# Mutating a nanobody against a Dermatophagoides fatty acid-binding protein-like target

The target was a fatty acid-binding protein-like sequence from the house dust mite genus Dermatophagoides, possibly one domain of the full protein. The site combined a surface of β-strands, bearing both hydrophobic and charged side chains, with loops that included the target's N-terminus.

Target sequence: MWFSNLIDIENWKRRMVTITESNDSNQQQQQSKNDEQQQQNFEQHVVPDKFYGRYRLTTSDNFDAFLREIGVGFLARKLANLTRPHLEIVKEPNGYIAMKVEAPHKTLVNRFRINEYFNETRMDGKVCKSIVEFIPPNKFIQMQWDNGLEIKYIREFVDNKINVKSICNNIQSFRVYTRVE

Starting nanobody (VHH, 125 residues): QVQLVESGGGSVQAGGSLRLSCAASGKISSIKVMGWFRQAPGKEREGVAALRTILGITYYADSVKGRFTVSLDNAKNTVYLQMNSLKPEDTALYYCAARRSALPTDSIFDGFDYWGQGTQVTVSA

The two are predicted to dock like this:
Amino acid sequence: MWFSNLIDIENWKRRMVTITESNDSNQQQQQSKNDEQQQQNFEQHVVPDKFYGRYRLTTSDNFDAFLREIGVGFLARKLANLTRPHLEIVKEPNGYIAMKVEAPHKTLVNRFRINEYFNETRMDGKVCKSIVEFIPPNKFIQMQWDNGLEIKYIREFVDNKINVKSICNNIQSFRVYTRVE
Amino acid sequence: QVQLVESGGGSVQAGGSLRLSCAASGKISSIKVMGWFRQAPGKEREGVAALRTILGITYYADSVKGRFTVSLDNAKNTVYLQMNSLKPEDTALYYCAARRSALPTDSIFDGFDYWGQGTQVTVSA
């Protein structure tokens, strides 16, 4: 079976009917190499320990436009644009990874395993279905779905930084987190 | 390992209907996208319909939208392609395919790992 979780079965039944009736040609034209080829070995890759740690946002470009595109409200966008959050990436037991976003007004934690769907809570409180895949040697690619809207995050670890590209439709944002010593 | 076996192909007159089936076996829980492709003689293989297995989101090529429906029976490990209002230009060898990655490249129809043998569909004028 592709899935056996009762909640996923009920959501699949509901979404199948809805998507089929509203099928549009909403193709995302994203530049993506054919790097998910067979040699990727999704289930067997070990995330290097050096990627876990604490980082602070140091660069942000076009983030308000991205937040608007994904439906974040005006006040939440205003707060997000004024905030330089910390991001902590924590290795947990049983293959779990915790991503903690720490801002002065809120700390948000999402926990997941690579290649397994999870319910992700955004800083604006919206709950989305997500999956994260690791592309060796240094890249996490996340897909997030919000009621038919497809959102992609590419996190690339280079030296002491995480380069984050956020993509929805034709809108892209670029942000950099720098490791805190 | 995933194995895919298509069935349900055949000959039909224009305006008719056919239902293709794809029986999947092996580690199918690792499959994030199921797809249908077709290849007509002298043409490149093209994506026809795709389905995200757990999310239930469906995708269609413009040429089949409104006429074809992809669906999944999780209990039977089977994916279907219901083809209605068939046209002579739908004549092709139809393939079932499976993808392990949930990540799109440029298209939902990219990055498929496992392929069936194909089943012939012939639509007469």

All structures and binding outcomes were computed by a model, and none was measured. Numbering is sequential along each chain and follows no antibody scheme. Each mutant was compared with the parent sequence, meaning the best design at that point.

## 1. R52N and T105V

Together, R52N and T105V were predicted to destabilize the complex. In the binder's CDR2, Arg52 had rested against target Trp145 and formed a salt bridge with target Glu150. The mutant adopted a different pose, with Asn52 hydrogen-bonding to target Tyr117 instead. CDR3 position 105 only grazed the target as either threonine or valine. Losing the long, positive arginine was the likelier cause, although the mutations were not tested separately.

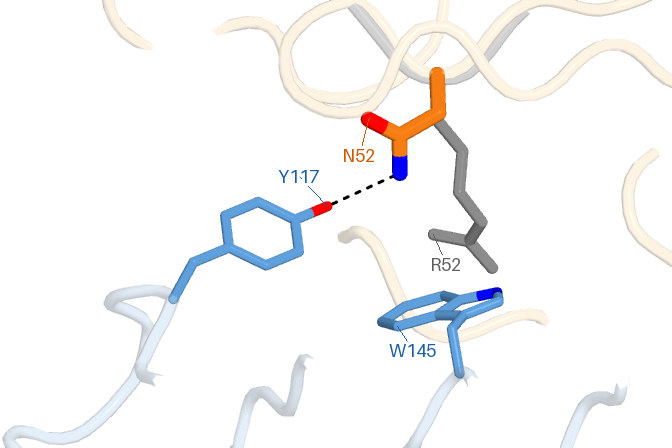
R52N near target Tyr117 and Trp145, with the old binder overlaid on the new pose, the old side chain gray, the new one orange and target residues blue. The close-ups each come from a single predicted structure, whose polar contacts are dashed; only those that persist from model to model count as bonds in the text.

## 2. M34Y and L103Q

With M34Y and L103Q, predicted binding was greatly reduced, and no reliable pose emerged. In the parent sequence, Met34 of CDR1 lay against target Trp2, and Leu103 of CDR3 against target Glu133 and Ile141. Tyrosine may have crowded the tryptophan, or glutamine may have been too polar beside the isoleucine.

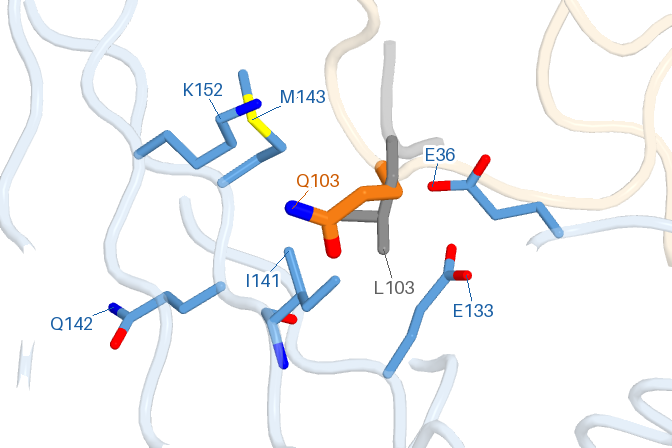
L103Q overlaid on the parent's pose, near target Glu133, Ile141 and Met143.

## 3. L55V

The CDR2 mutation L55V improved predicted binding and was carried forward. Binder Leu55 had contacted target Tyr117, Lys129 and Trp145, and valine kept the latter two. Elsewhere, binder Thr58 gained a hydrogen bond to target Thr18, and binder Pro104 came against target Ile141. A shorter side chain that was still hydrophobic may have let the neighbouring residues settle closer.

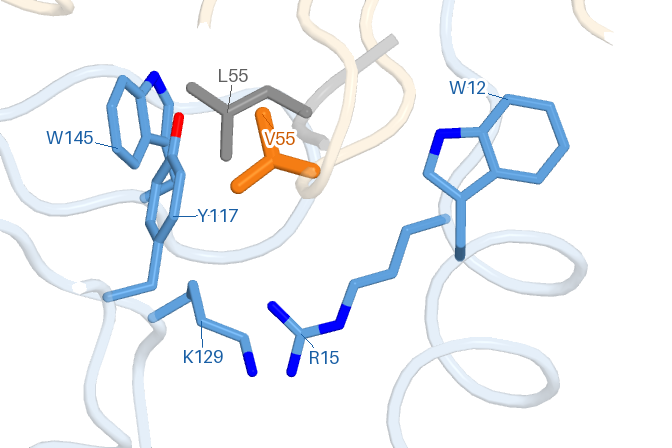
L55V among target Tyr117, Lys129 and Trp145.

## 4. P104I

P104I was predicted to stabilize the complex and joined L55V in the parent sequence. The CDR3 proline had nestled against target Ile141, Met143 and Lys152, whereas isoleucine made a hydrogen bond from its backbone to that lysine. As the pose shifted, binder Leu51 and Thr53 lost their contacts with target Trp12, and binder Ile57 left target Ile19. Freeing the backbone from the proline ring may have mattered more than the new side chain did.

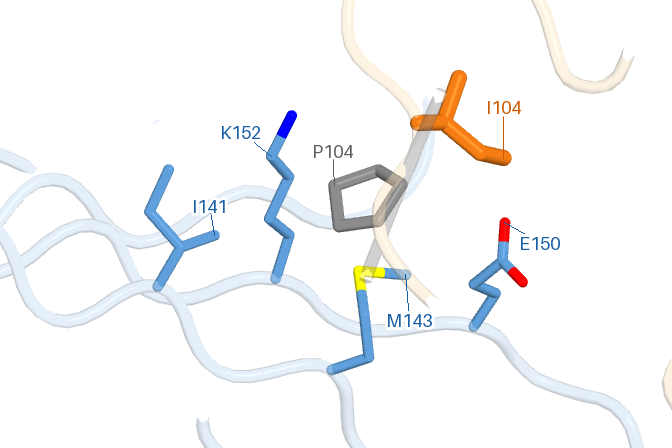
P104I beside target Ile141, Met143, Glu150 and Lys152.

## 5. R100L

R100L left predicted binding essentially unchanged and was not kept. Binder Arg100 had leaned on target Phe42, while leucine found no lasting partner in the shifted pose. That CDR3 contact therefore seemed to contribute little.

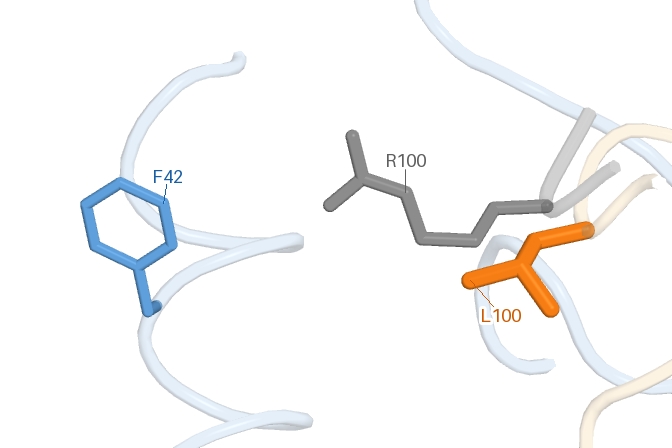
R100L shown with target Phe42.

## 6. T53P and L103I

Combining T53P with L103I improved predicted binding, and both entered the parent sequence. Binder Thr53 had only brushed target Phe3, but proline sat against target Trp2. Binder Ile103 retained leucine's contacts with target Glu133, Ile141 and Met143, though not with Ile135. The pose shifted, and framework Asn74 gained a hydrogen bond to the backbone of target Phe3. Proline rings often pack well on aromatic faces, which offered one plausible explanation, but neither mutation could be credited alone.

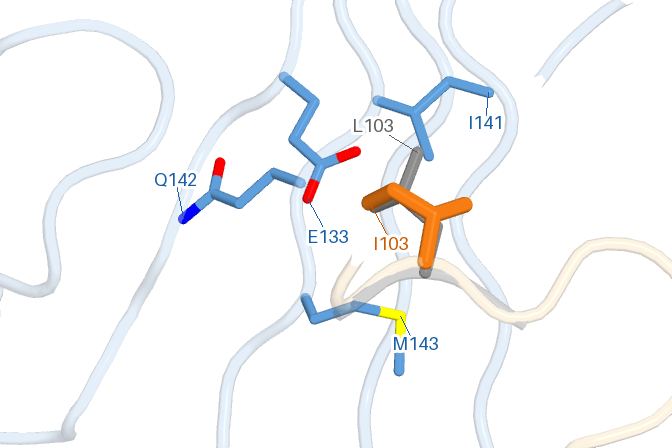
L103I near target Glu133, Ile141 and Met143, with the old binder overlaid on the new pose.

## 7. I28T

In CDR1, I28T was predicted to destabilize the complex severely. Binder Ile28 had contacted target Met1 and Trp2 and made a backbone hydrogen bond to the latter. Threonine kept only the packing against the tryptophan. The shifted pose also lost the packing of binder Ile54 on target Trp2 and of binder Tyr59 on target Glu150, along with the hydrogen bond from binder Asn77 to target Met1. The larger, nonpolar isoleucine probably helped hold the target's N-terminus in place.

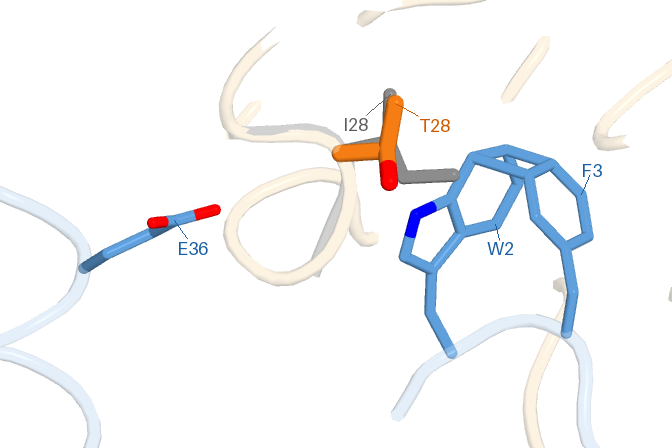
I28T near target Trp2, Phe3 and Glu36, with the old binder overlaid on the new pose.

## 8. Y59F and R100V

The mutant carrying Y59F and R100V showed sharply reduced predicted binding and could not be placed with confidence. Binder Tyr59 had lain against target Ile19 and Glu150 and hydrogen-bonded to the glutamate, whereas binder Arg100 had scarcely reached target Glu133. Phenylalanine keeps the ring but lacks the hydroxyl. Since R100L had been tolerated earlier, the missing hydroxyl was the stronger suspect, though this pair did not isolate it.

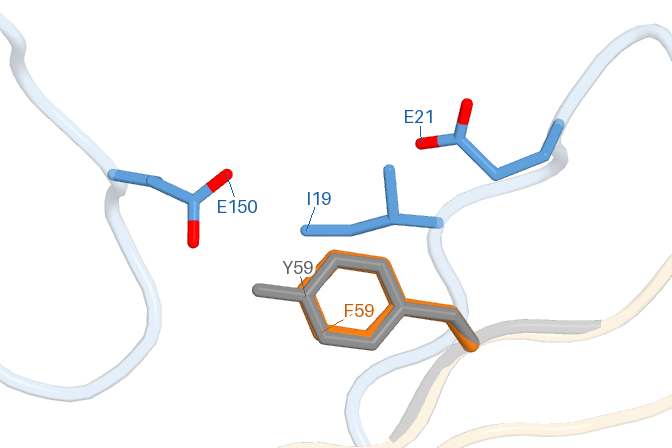
Y59F overlaid on the parent's pose, near target Ile19, Glu21 and Glu150.

## 9. A102H

A102H caused a large loss of predicted binding, leaving no dependable model of the complex. Binder Ala102 had fitted against target Ile131 while its backbone hydrogen-bonded to target Glu133. Such a bond draws the CDR3 main chain close to the target, probably leaving too little room for an imidazole ring.

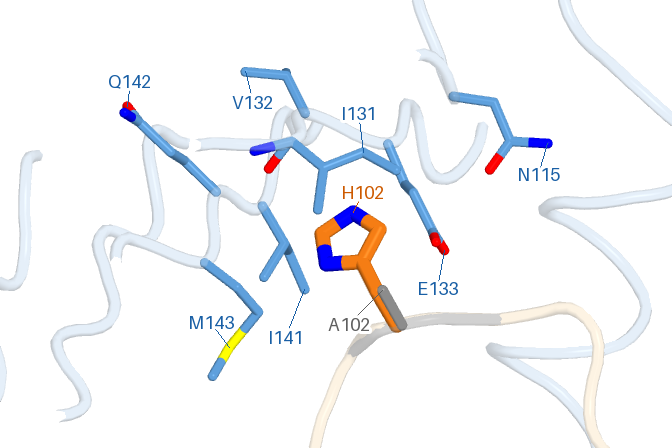
A102H overlaid on the parent's pose, among target Ile131, Glu133, Ile141 and Met143.

## 10. Y59L

On its own, Y59L was predicted to destabilize the complex greatly, and the pose was left uncertain. Leucine offered hydrophobic surface for target Ile19 but could not replace the tyrosine's hydrogen bond to target Glu150. This single mutation showed that binder position 59 mattered in itself, without distinguishing the ring from the hydroxyl.

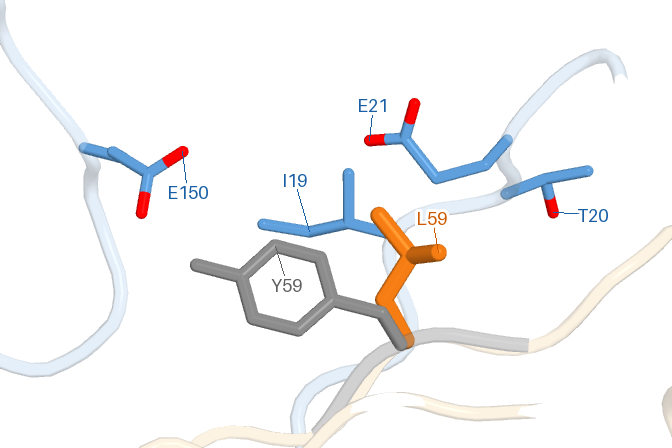
Y59L overlaid on the parent's pose, near target Ile19, Thr20, Glu21 and Glu150.

## 11. V55I

After V55I, predicted binding was much reduced. Binder Ile55 touched the same target residues as valine, namely Tyr117, Lys129 and Trp145, so the local contacts did not explain the size of the loss. The pose shifted, bringing binder Val79 against target Trp2 while binder Ile54 left it, and binder Ile57 parted from target Gly148. The extra carbon may have displaced CDR2, consistent with valine's earlier advantage over leucine.

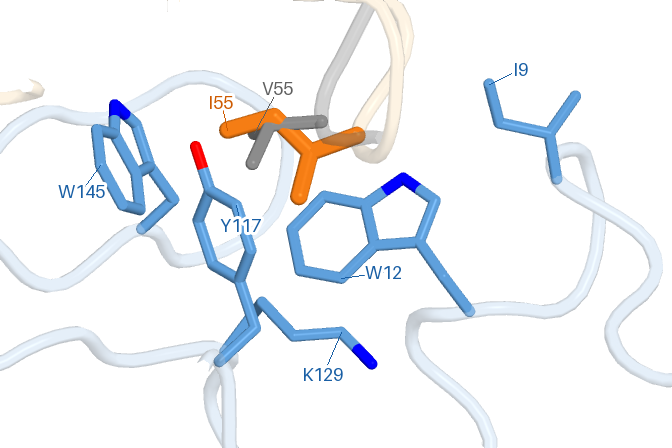
V55I among target Trp12, Tyr117, Lys129 and Trp145.

## 12. V55N

V55N reduced predicted binding. The nanobody took up a different pose in which its Asn55 merely skimmed target Trp145, without valine's contacts to target Tyr117 and Lys129. Asparagine is fairly small, but its polar amide was probably a poor match for these aromatic neighbours. Taken with leucine and isoleucine, it suggested that the position needed to be both compact and nonpolar.

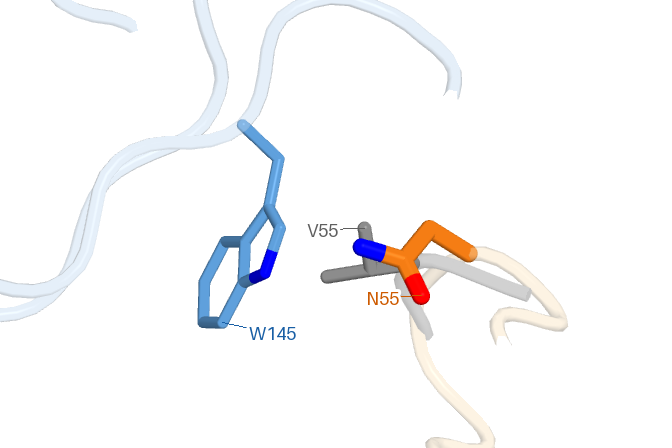
V55N near target Trp145, with the old binder overlaid on the new pose.

## 13. T58L

T58L was predicted to destabilize the complex. Binder Thr58 had formed backbone-to-backbone hydrogen bonds with target Val17 and Ile19, much as neighbouring β-strands do. Leucine had no persistent target contact in the different pose that resulted. Although those bonds did not involve the side chain, β-branched threonine favors an extended backbone and may have supported the pairing.

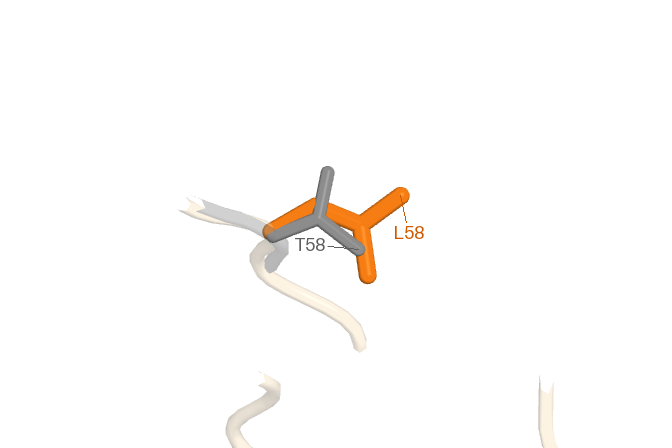
T58L with the old binder overlaid on the new pose and no target residue near enough to draw.

## 14. V55L and Y59H

Pairing V55L with Y59H greatly reduced predicted binding and gave no trustworthy pose. The first mutation restored the less favorable leucine beside target Tyr117, Lys129 and Trp145. The second put a shorter ring where tyrosine had met target Ile19 and Glu150. Histidine can donate a hydrogen bond but may have lacked the reach, and either mutation could have contributed.

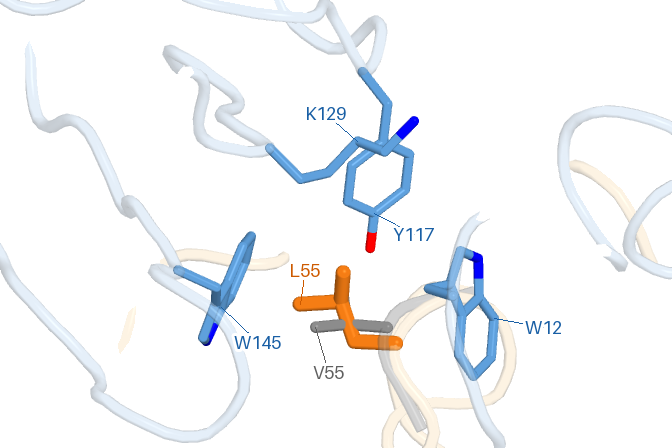
V55L overlaid on the parent's pose, among target Trp12, Tyr117, Lys129 and Trp145.

## 15. Y59W

For Y59W, the prediction was a strongly destabilized complex with no well-defined arrangement. Tryptophan is aromatic and has a hydrogen-bond donor, but it is bulkier than tyrosine and points that donor elsewhere. All the replacements at binder position 59 were consistent with a need for tyrosine's particular geometry, with a ring against target Ile19 and a hydroxyl reaching target Glu150.

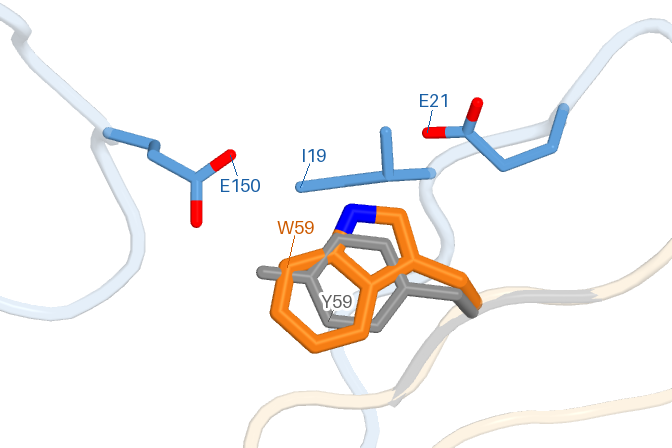
Y59W overlaid on the parent's pose, near target Ile19, Glu21 and Glu150.

## 16. I57L and I108H

With I57L and I108H, predicted binding was reduced. Binder Leu57 kept isoleucine's contacts with target Trp145 and Gly148 and added target Glu150. Binder Ile108 had rested on target Glu21, whereas histidine made only glancing contact with target Glu150. The shifted pose also lost contacts from binder Ile28, Ile54 and Asn74 to the target's N-terminus. Those distant losses may have outweighed the added packing, but could not be assigned to either mutation.

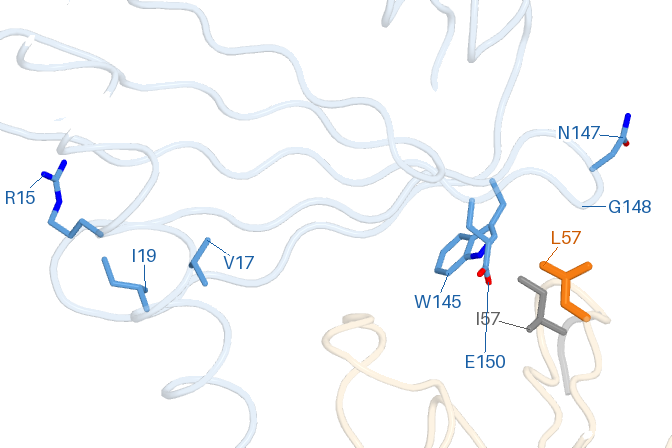
I57L among target Ile19, Trp145, Gly148 and Glu150.

## 17. T105D

T105D made no appreciable difference to predicted binding, so the parent sequence was retained. Binder Thr105 had hardly touched target Lys152, and aspartate formed a salt bridge with it. In the shifted pose, binder Leu72 gained contact with target Trp12 while binder Ala102 lost its packing against target Ile131. That loss, or the cost of stripping water from the charges, may have cancelled the benefit of the ion pair.

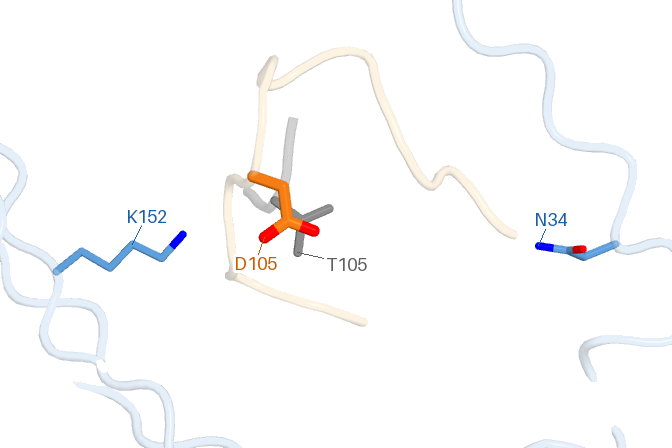
T105D beside target Asn34 and Lys152.

## 18. P53R

P53R was predicted to destabilize the complex severely, and no convincing pose was found. Binder Pro53 had presented a compact, rigid ring to target Trp2. A long, charged arginine may have been hard to accommodate at the target's hydrophobic N-terminus, where the smaller threonine had been tolerated.

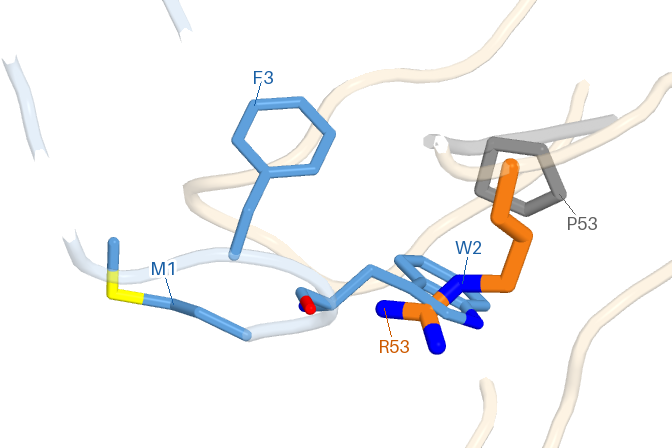
P53R overlaid on the parent's pose, near target Met1, Trp2 and Phe3.

## The final design

The best design was mutant 6, which carried T53P, L55V, L103I and P104I. Its predicted binding was greatly improved over the starting nanobody, and its interface was modelled with confidence.

Final sequence: QVQLVESGGGSVQAGGSLRLSCAASGKISSIKVMGWFRQAPGKEREGVAALRPIVGITYYADSVKGRFTVSLDNAKNTVYLQMNSLKPEDTALYYCAARRSAIITDSIFDGFDYWGQGTQVTVSA

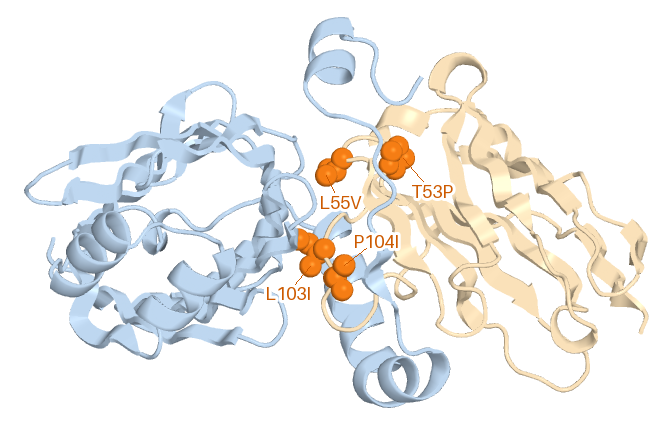
The whole final complex, with the target pale blue, the binder pale orange and the side chains that differ from the start as orange spheres.

## What this target wants from a binder

The predictions favored a nonpolar cradle for target Met1, Trp2 and Phe3, built from binder Ile28, Met34, Pro53, Ile54 and Leu72. Framework Asn74 and Asn77 added hydrogen bonds to the target backbone there.

In CDR2, the favored residues were tyrosine at 59 and arginine at 52 to engage target Glu150, a compact valine at 55 beside target Tyr117 and Trp145, and threonine at 58 for backbone pairing with target Val17 and Ile19. In CDR3, the predictions favored a small alanine at 102, a hydrophobic side chain at 103 against target Ile141 and Met143, and isoleucine over proline at 104. The evidence for binder positions 34, 52 and 103, and for the benefit of Pro53, came only from paired mutations.

The predictions argued against replacing binder Tyr59, adding bulk at 55 or 102, introducing polarity at 28 or 55, or placing arginine at 53. Removing the charge at binder position 100 or adding a salt bridge at 105 changed little. Overall, predicted binding appeared to depend most on closely fitting side chains that preserved the backbone hydrogen bonds and the hold on the target's N-terminus.